A binder for this site has to cover exposed methionine, leucine and aromatic side chains while accommodating the charged residues around them, which are costly to strip of water unless they find a partner. The target is a GIY-YIG domain-containing protein from Roseobacteraceae, and the binder is a 64-residue helical minibinder.

Target sequence: MNWLQAITWSRAHTIYELTAERGARGVIPQERGFYAFCSGAGKPSPNRCLYVGIAVGKRGLHGRLGSYLRTSVTEKKAAAMKHRGKRLLSFARIKGLQGTGSATSNTMANDKFIHVSWALVPLEFKGAAAADSREYAFMLERALIDYYRPLYNTADWEADLALELDEDFIPEDVG

Starting binder: MTVEELSKLSPSELFKLYRETKDELEAARREHGPDGPKDRELRALTDAIHEAFFDAMDRIRARQ

Backbone model:
Amino acid sequence: MNWLQAITWSRAHTIYELTAERGARGVIPQERGFYAFCSGAGKPSPNRCLYVGIAVGKRGLHGRLGSYLRTSVTEKKAAAMKHRGKRLLSFARIKGLQGTGSATSNTMANDKFIHVSWALVPLEFKGAAAADSREYAFMLERALIDYYRPLYNTADWEADLALELDEDFIPEDVG
Amino acid sequence: MTVEELSKLSPSELFKLYRETKDELEAARREHGPDGPKDRELRALTDAIHEAFFDAMDRIRARQ
């Protein structure tokens, strides 16, 4: 069994359940890991995947997913996003999934349909060199994209990941 | 390099080769653009190294 088949995904959580109450995001681990946004319930699979990513910074899965799980999403804010994957996912939350038979501006309904799952980084990749290398993040995310074929990790996915890695490595200011 | 030659390298060697090959690809793209004379070959090499790296990691995993 290859490492992709061995990933232990969390149960699927709706965006709604993670944003409806204060503290609901507390179930998201602080550790580094993978995450996948999917249409409908169930574990991530190639035919249902909207967006996959990797959280390698010091804020982990909790911090990375927080940037995706805004409680208020508007067309103006979505259109201004440089991160193409977040932009596409935000529009899916606002307008629904294209071709699903419902063109709705009901974000609550869309947030109850779009799910996210996460997983911790496999043990063989937790070594200091693997954990610290930007290139390991690119290699791992490419492998996830190749396997899951997500809709919103576009041809420019490397640029999106670079934006996230730059945010993860924001130097601590001393004044 | 062939798939067989790459399959003999360790994960560390494959990672180093991947970084060097990606650096060469980016340098070629800066000089000649994305469809320059070496782009196809360097892309194919990065693809092969990427596959070989995870194959090597899977072999290590299988021995544990």
């Amino acid at each position: 069994m290859n490492w992709l088949q061995a990933i232990t995904w969390s149960r699927a959580h709706t965006i709604y359940e993670l944003t409806a109450e204060r503290g609901a995001r507390g179930v998201i681990p602080q550790e580094r890991g993978f995450y996948a946004f999917c249409s409908g319930a169930g574990k991530p699979s190639p035919n249902r995947c909207l967006y996959v990513g990797i959280a390698v910074g010091k804020r982990g899965l909790h911090g990375r997913l927080g940037s995706y799980l805004r409680t208020s999403v508007t067309e103006k804010k979505a259109a201004a996003m440089k991160h193409r994957g977040k932009r596409l996912l935000s529009f899916a939350r606002i307008k629904g999934l294209q071709g699903t038979g419902s063109a709705t501006s009901n974000t609550m309904a869309n947030d109850k349909f779009i799910h996210v799952s996460w997983a911790l980084v496999p043990l063989e990749f937790k070594g200091a060199a693997a954990a610290d290398s930007r290139e390991y993040a690119f290699m791992l995310e490419r492998a996830l994209i190749d396997y899951y074929r997500p809709l919103y990790n576009t041809a420019d996915w490397e640029a999106d990941l670079a934006l996230e890695l730059d945010e993860d490595f924001i130097p601590e200011d001393v004044g | 390099m062939t798939v067989e030659e790459l399959s003999k390298l360790s994960p560390s060697e494959l990672f180093k080769l991947y970084r060097e090959t990606k650096d060469e690809l980016e340098a070629a793209r800066r000089e000649h653009g994305p469809d320059g004379p070496k782009d196809r070959e360097l892309r194919a090499l990065t693809d092969a190294i990427h596959e070989a790296f995870f194959d090597a990691m899977d072999r290590i995993r299988a021995r544990q």

All structures and outcomes here come from computational prediction of the interface, and none is measured. Each trial modifies the best design so far, which I call the template. At the start, binder helix 2 lies against target Glu135, Tyr136 and Met139, while helix 3 runs from target Arg142 toward Trp3 and Glu124.

In trial 1, binder Phe15 to Ile is predicted to be binding-neutral, so the template stays. On helix 2, the ring touches target Ser133, Glu135, Tyr136 and Met139, whereas Ile reaches only Glu135 and Tyr136. Elsewhere, binder Arg19 gains a salt bridge to target Glu135, and binder Asp58 loses its hold on the target's N-terminus. The ring appears dispensable.

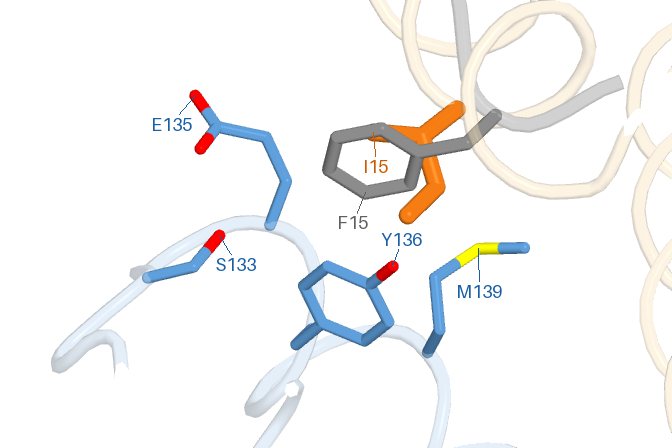
Binder Phe15 to Ile, with the old side chain gray, the new one orange, and target Ser133, Glu135, Tyr136 and Met139 blue. Only one of the repeated predictions is pictured each time, with dashes for its possible hydrogen bonds; some don't hold up in repeat predictions, and the text doesn't count them.

Trial 2 changes binder Lys22 and Phe53 both to Arg, and the estimated affinity is lower than the template's. Lys22 normally pairs with target Glu158, and Phe53 rests on target Tyr136 and Met139. The variant cannot be placed reliably. Putting a charge on that nonpolar patch is a plausible cost, though neither substitution is isolated.

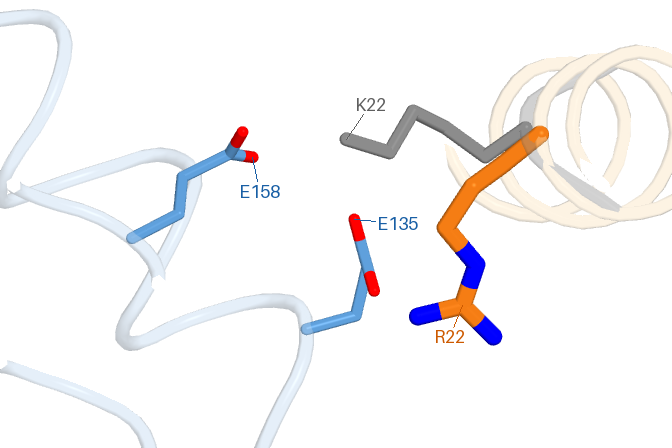
Binder Lys22 to Arg, overlaid on the earlier pose, with target Glu135 and Glu158.

Trial 3, His50 to Val on the binder, sends predicted binding down. This helix 3 histidine hydrogen-bonds to the backbone of target Met139 and lies against Met139, Arg142 and Ala143. The variant's pose is uncertain, but a valine side chain cannot supply that bond.

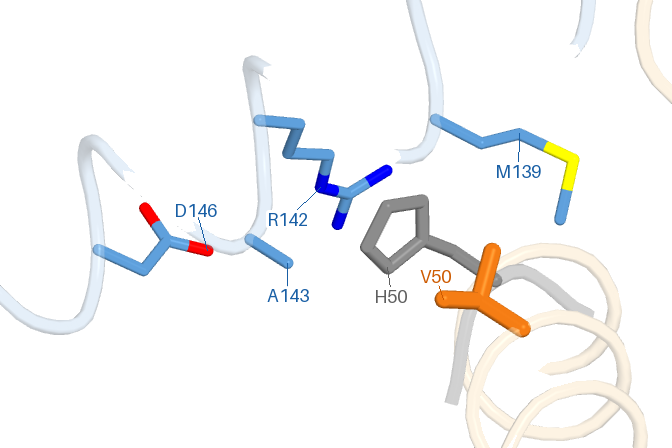
Binder His50 to Val beside target Met139, Arg142, Ala143 and Asp146.

In trial 4, binder Arg61 to Asn ranks below the template for computed binding. Arg61 forms a salt bridge with target Glu124. No dependable pose emerges for Asn, which is short and neutral and presumably gives up that pairing.

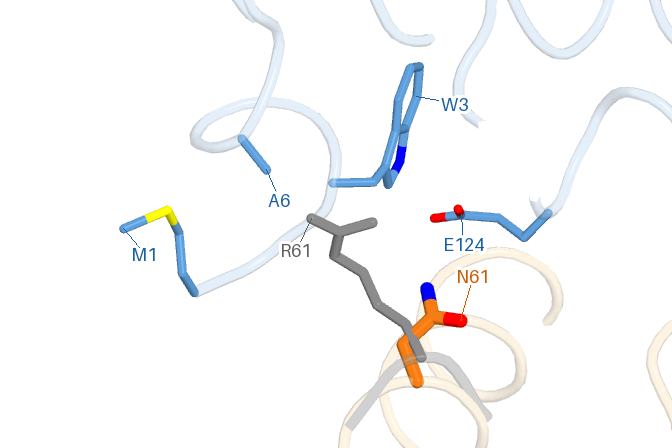
Binder Arg61 to Asn, overlaid on the earlier pose, with target Met1, Trp3, Ala6 and Glu124.

With Asp47 to Arg in trial 5, the binder is expected to bind less tightly. Asp47 pairs with target Arg142, so reversing its charge probably turns attraction into repulsion, although the new geometry is unresolved.

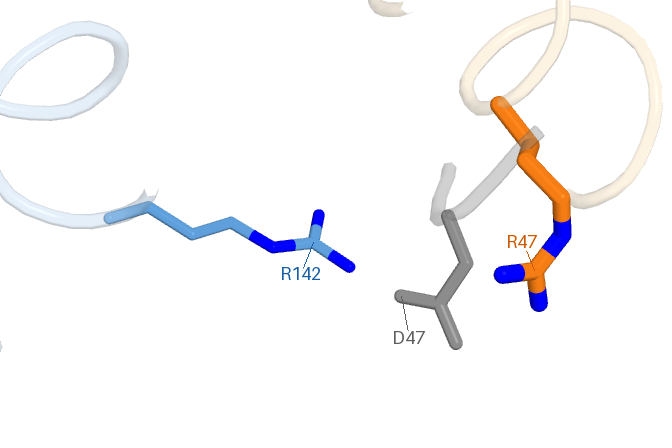
Binder Asp47 to Arg beside target Arg142.

In trial 6, binder His50 to Trp is expected to weaken binding. The complex has no well-defined arrangement. Trp can donate a hydrogen bond, but its larger ring may be unable to aim it at the target Met139 backbone as His does.

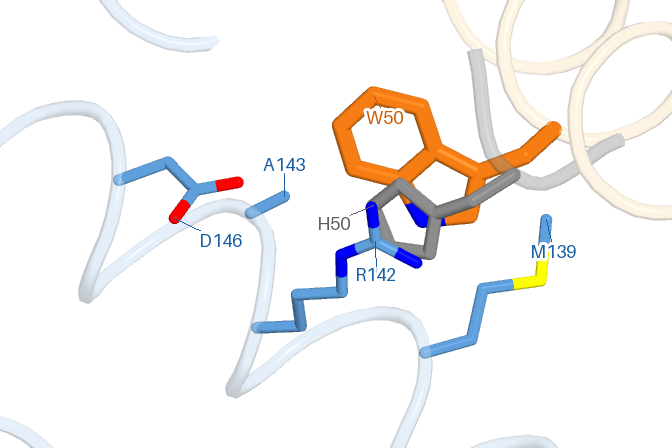
Binder His50 to Trp beside target Met139, Arg142, Ala143 and Asp146.

Trial 7 combines binder Phe15 to Val with Ile60 to Val, a predicted gain for binding. Val15 keeps target Glu135 and Tyr136 but releases Ser133 and Met139, while position 60 has no consistent contact before or after. Binder Tyr18 gains a hydrogen bond to target Arg142, which may outweigh the contacts that binder Met57 and Asp58 lose. The credit cannot be divided, and both substitutions enter the template.

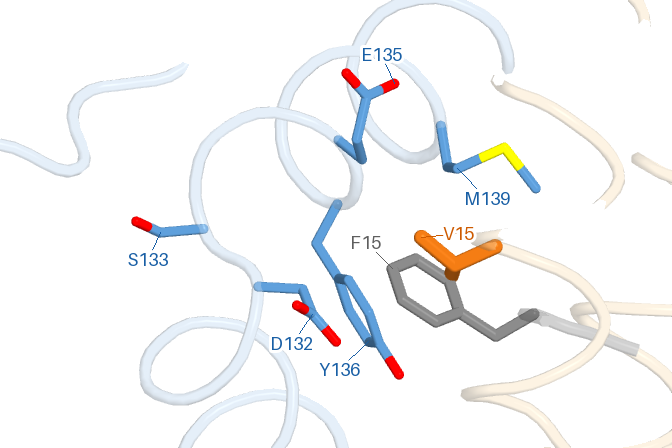
Binder Phe15 to Val near target Asp132, Ser133, Glu135, Tyr136 and Met139.

For binder Lys22 to Phe plus Asp47 to Leu, trial 8, affinity is estimated to be far below the template's. There is no trustworthy pose to inspect, but these nonpolar side chains cannot replace the salt bridges to target Glu158 and Arg142.

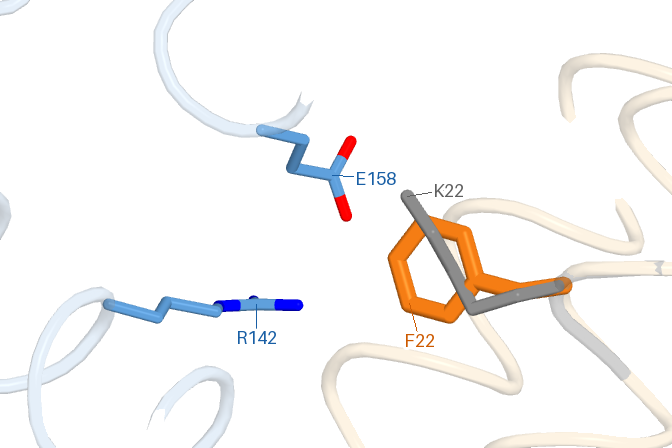
Binder Lys22 to Phe, overlaid on the earlier pose, with target Arg142 and Glu158.

Trial 9 pairs Lys22 to Phe with Met57 to Phe on the binder: modelled binding drops sharply, and placement is uncertain. The charge facing target Glu158 is removed again, and a rigid ring may fit against target Phe125 less easily than flexible Met does.

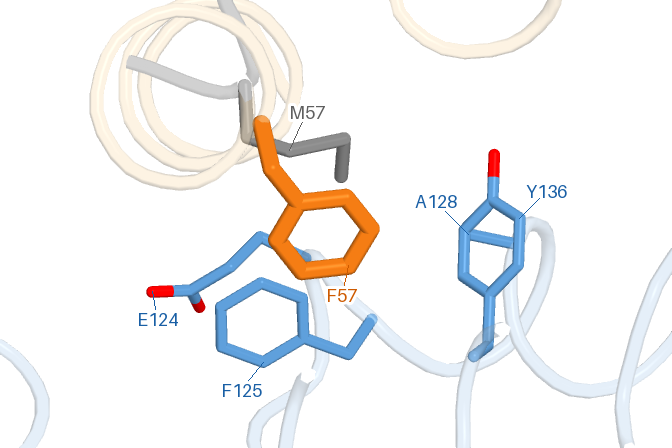
Binder Met57 to Phe, overlaid on the earlier pose, with target Glu124, Phe125, Ala128 and Tyr136.

Against the template, binder Arg19 to His in trial 10 ranks far lower for predicted binding. Arg19 leans on target Glu135, and the His variant has no settled pose. That contact alone does not explain so large a loss.

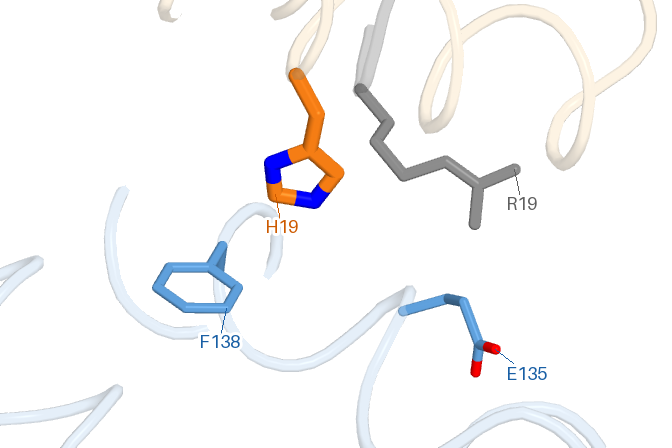
Binder Arg19 to His near target Glu135 and Phe138.

With Phe54 to Val in trial 11, the binder is expected to bind far more tightly, and this becomes the template. The helix 3 phenylalanine touches target Met1, Trp3, Phe125, Leu140 and Ala143. Valine gives up that packing and hydrogen-bonds through its own backbone to Trp3. Meanwhile binder Phe53 reaches target Leu140, and binder Ser12 hydrogen-bonds to target Tyr136. The smaller residue may let the helix seat better, a reminder that a side chain rich in contacts can still be worth replacing.

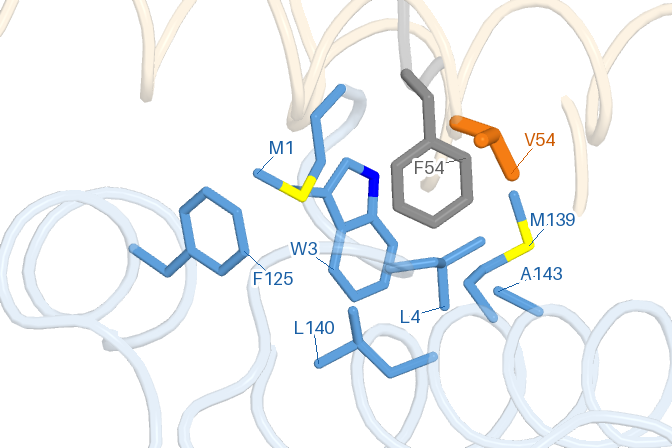
Binder Phe54 to Val among target Met1, Trp3, Phe125, Leu140 and Ala143.

In trial 12, binder Arg19 to Ala is expected to improve binding, and it is carried forward. Ala still touches target Glu135, though without the salt bridge Arg makes in this template. Binder Val15, Tyr18 and Met57 gain packing against target Met139, Glu135 and Ala128 respectively, while binder Ser12 loses its hydrogen bonds. Since His fared badly on an earlier template, the benefit probably comes from small size more than from removing the charge.

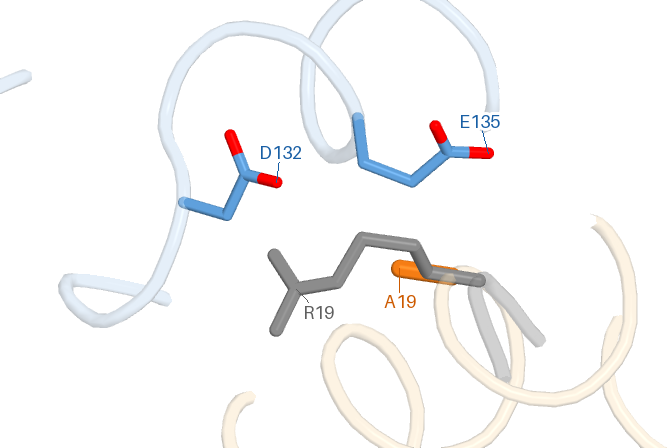
Binder Arg19 to Ala near target Asp132 and Glu135.

Binder Ser12 to Met, trial 13, is a large predicted loss for binding. Ser only grazes the target loop from Ala128 to Ala130, and Met brushes Ala128 alone. Binder Tyr18 and Met57 lose their newly gained packing, suggesting that extra bulk here disturbs the fit elsewhere.

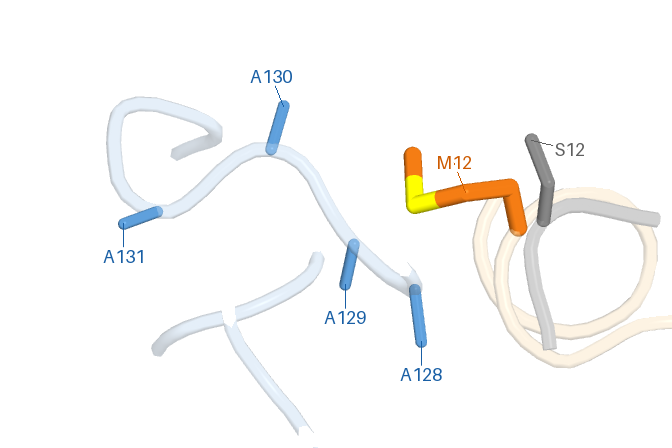
Binder Ser12 to Met beside target Ala128 through Ala131.

Trial 14 makes binder Phe53 to Leu and Asp58 to Asn, with an estimated affinity far below the template's. Phe53 covers target Tyr136, Met139 and Leu140, and Asp58 is by now back against target Asn2 and Trp3, bonding to the Trp3 backbone. Leu offers less surface and Asn is generally a weaker hydrogen-bond acceptor. Either could matter, but the variant's structure is too uncertain to tell.

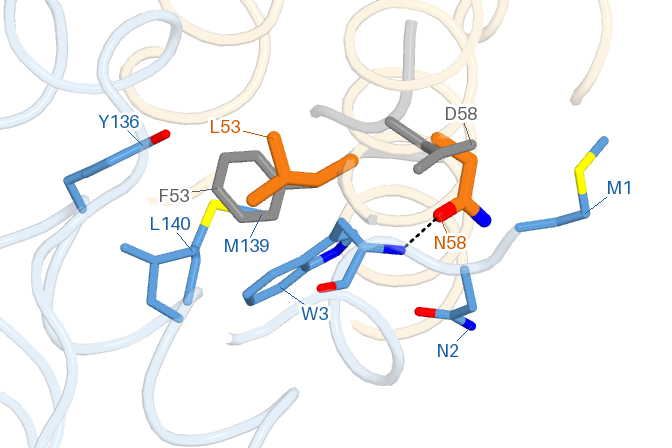
Binder Asp58 to Asn and Phe53 to Leu with target Asn2, Trp3, Tyr136, Met139 and Leu140.

In trial 15, Val15 to Phe with His50 to Asn on the binder takes predicted binding steeply down, leaving no reliable pose. The restored ring may crowd the spot where Val meets target Ala129, Glu135, Tyr136 and Met139, and Asn may fall short of the Met139 backbone.

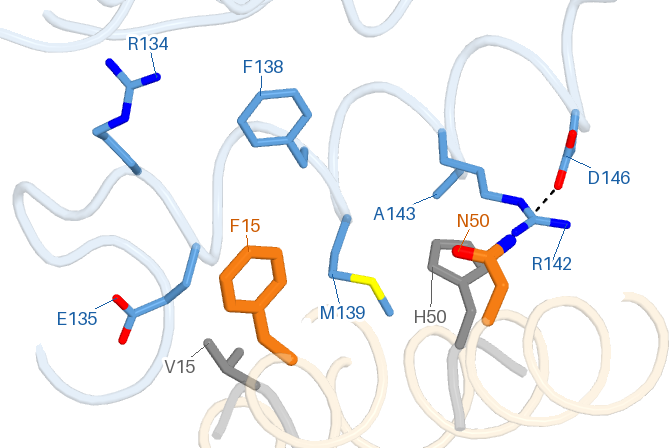
Binder Val15 to Phe and His50 to Asn with target Glu135, Phe138, Met139 and Arg142.

Trial 16, binder Thr46 to Leu with His50 to Gln, ranks above the template for computed binding, and both are kept. Position 46 only skims target Arg142 before and after. Gln50 retains the hydrogen bond to the target Met139 backbone and the contact with Arg142, although it packs less widely than His, and binder Met57 and Arg61 also shed some packing. Gln plausibly positions a donor where Val, Trp and Asn cannot, but the gain belongs to the pair.

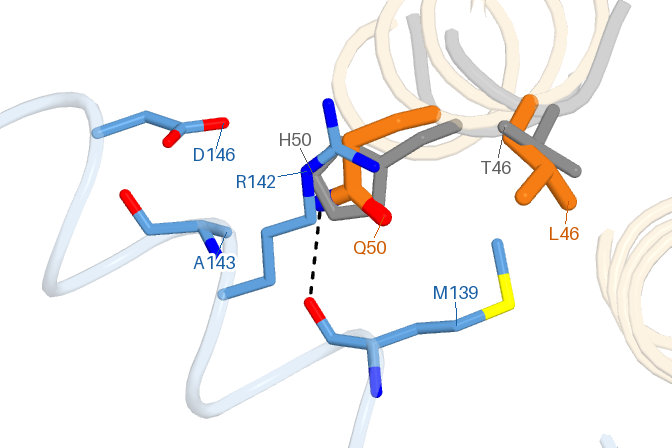
Binder His50 to Gln and Thr46 to Leu with target Met139, Arg142, Ala143 and Asp146.

With Lys22 to Gln in trial 17, the binder is expected to bind far less tightly. Lys here forms salt bridges with target Glu135 and Glu158, and neutral Gln hardly reaches either. Binder Val15 and Tyr18 also lose packing, and new helix 3 contacts with target Ala128 do not compensate. This single substitution suggests that the lysine anchors helix 2.

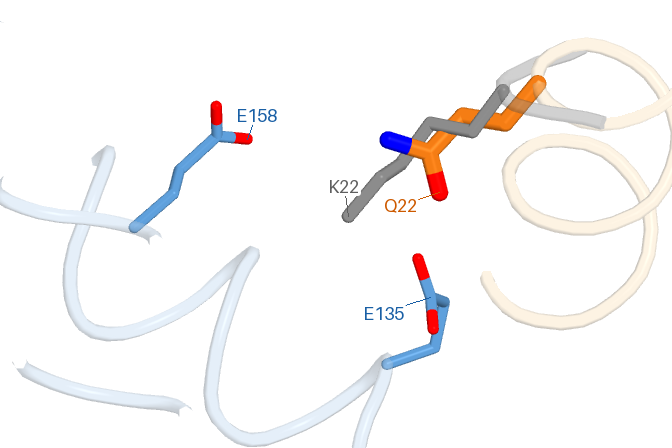
Binder Lys22 to Gln near target Glu135 and Glu158.

In trial 18, binder Gln50 to Asp with Val54 to Trp is expected to weaken binding greatly. The binding mode is unclear. Charged Asp cannot donate a hydrogen bond to the target Met139 backbone, and Trp returns bulk to the position beside target Trp3, so both are suspects.

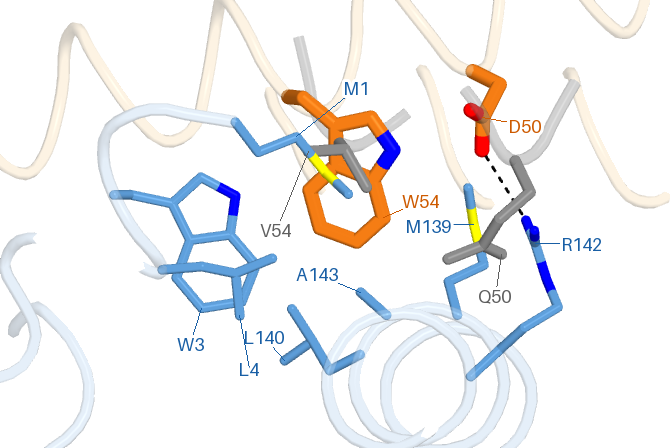
Binder Val54 to Trp and Gln50 to Asp with target Trp3, Met139, Leu140 and Arg142.

Binder Tyr18 to Leu, trial 19, is modelled as binding-neutral and is not adopted. Leu loses the hydrogen bond to target Arg142, keeps Glu135 and Met139, and adds Phe138 and Trp157. Binder Arg29 replaces Lys22 as the partner of target Glu158, binder Leu46 meets target Trp157, and binder Asp47 loses its salt bridge. The gains and losses seem to cancel.

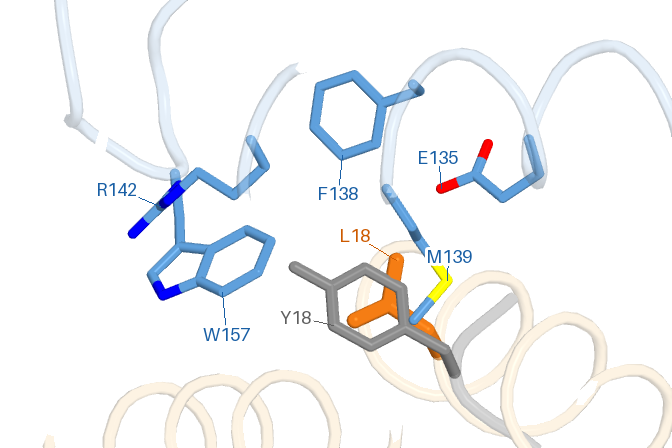
Binder Tyr18 to Leu among target Glu135, Phe138, Met139, Arg142 and Trp157.

The best design overall is the template from trial 16, carrying Phe15 to Val, Arg19 to Ala, Thr46 to Leu, His50 to Gln, Phe54 to Val and Ile60 to Val. Its interface is modelled with confidence, and its predicted binding is far better than the starting design's.

Final binder: MTVEELSKLSPSELVKLYAETKDELEAARREHGPDGPKDRELRALLDAIQEAFVDAMDRVRARQ

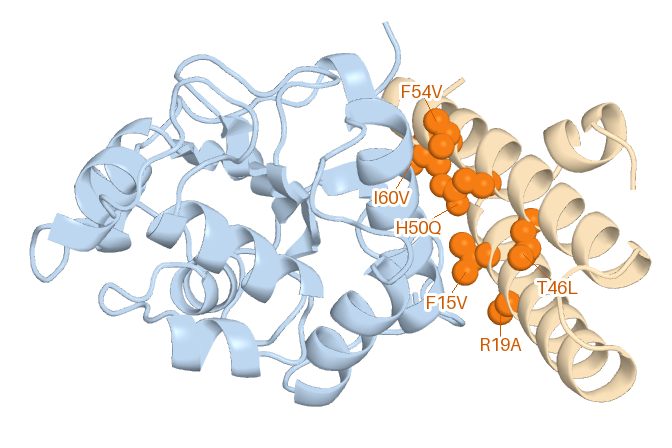
The final complex, with the target pale blue, the binder pale orange and side chains that differ from the start as orange spheres.

For this target, the predictions favor a nonpolar center with polar anchors around it. Binder Phe53 covers target Tyr136, Met139 and Leu140, and binder Met57 meets target Trp3, Phe125 and Tyr136. Binder position 18 accepts either Tyr or Leu against target Glu135 and Met139. The favored anchors are a lysine at 22 facing target Glu135 and Glu158, an aspartate at 47 facing target Arg142, and a donor such as Gln or His at 50 for the target Met139 backbone. Binder Asp58 and Arg61 hydrogen-bond to the backbone at the target's N-terminus.

The predictions also favor small binder residues at several positions: Ser at 12, Ala at 19, Val at 15 (adopted as part of a pair), and above all Val at 54. They argue against adding bulk at 12 or 54, placing His at 19, neutralizing Lys22 or Arg61, reversing the charge of Asp47, or giving position 50 a side chain unsuited to its hydrogen bond.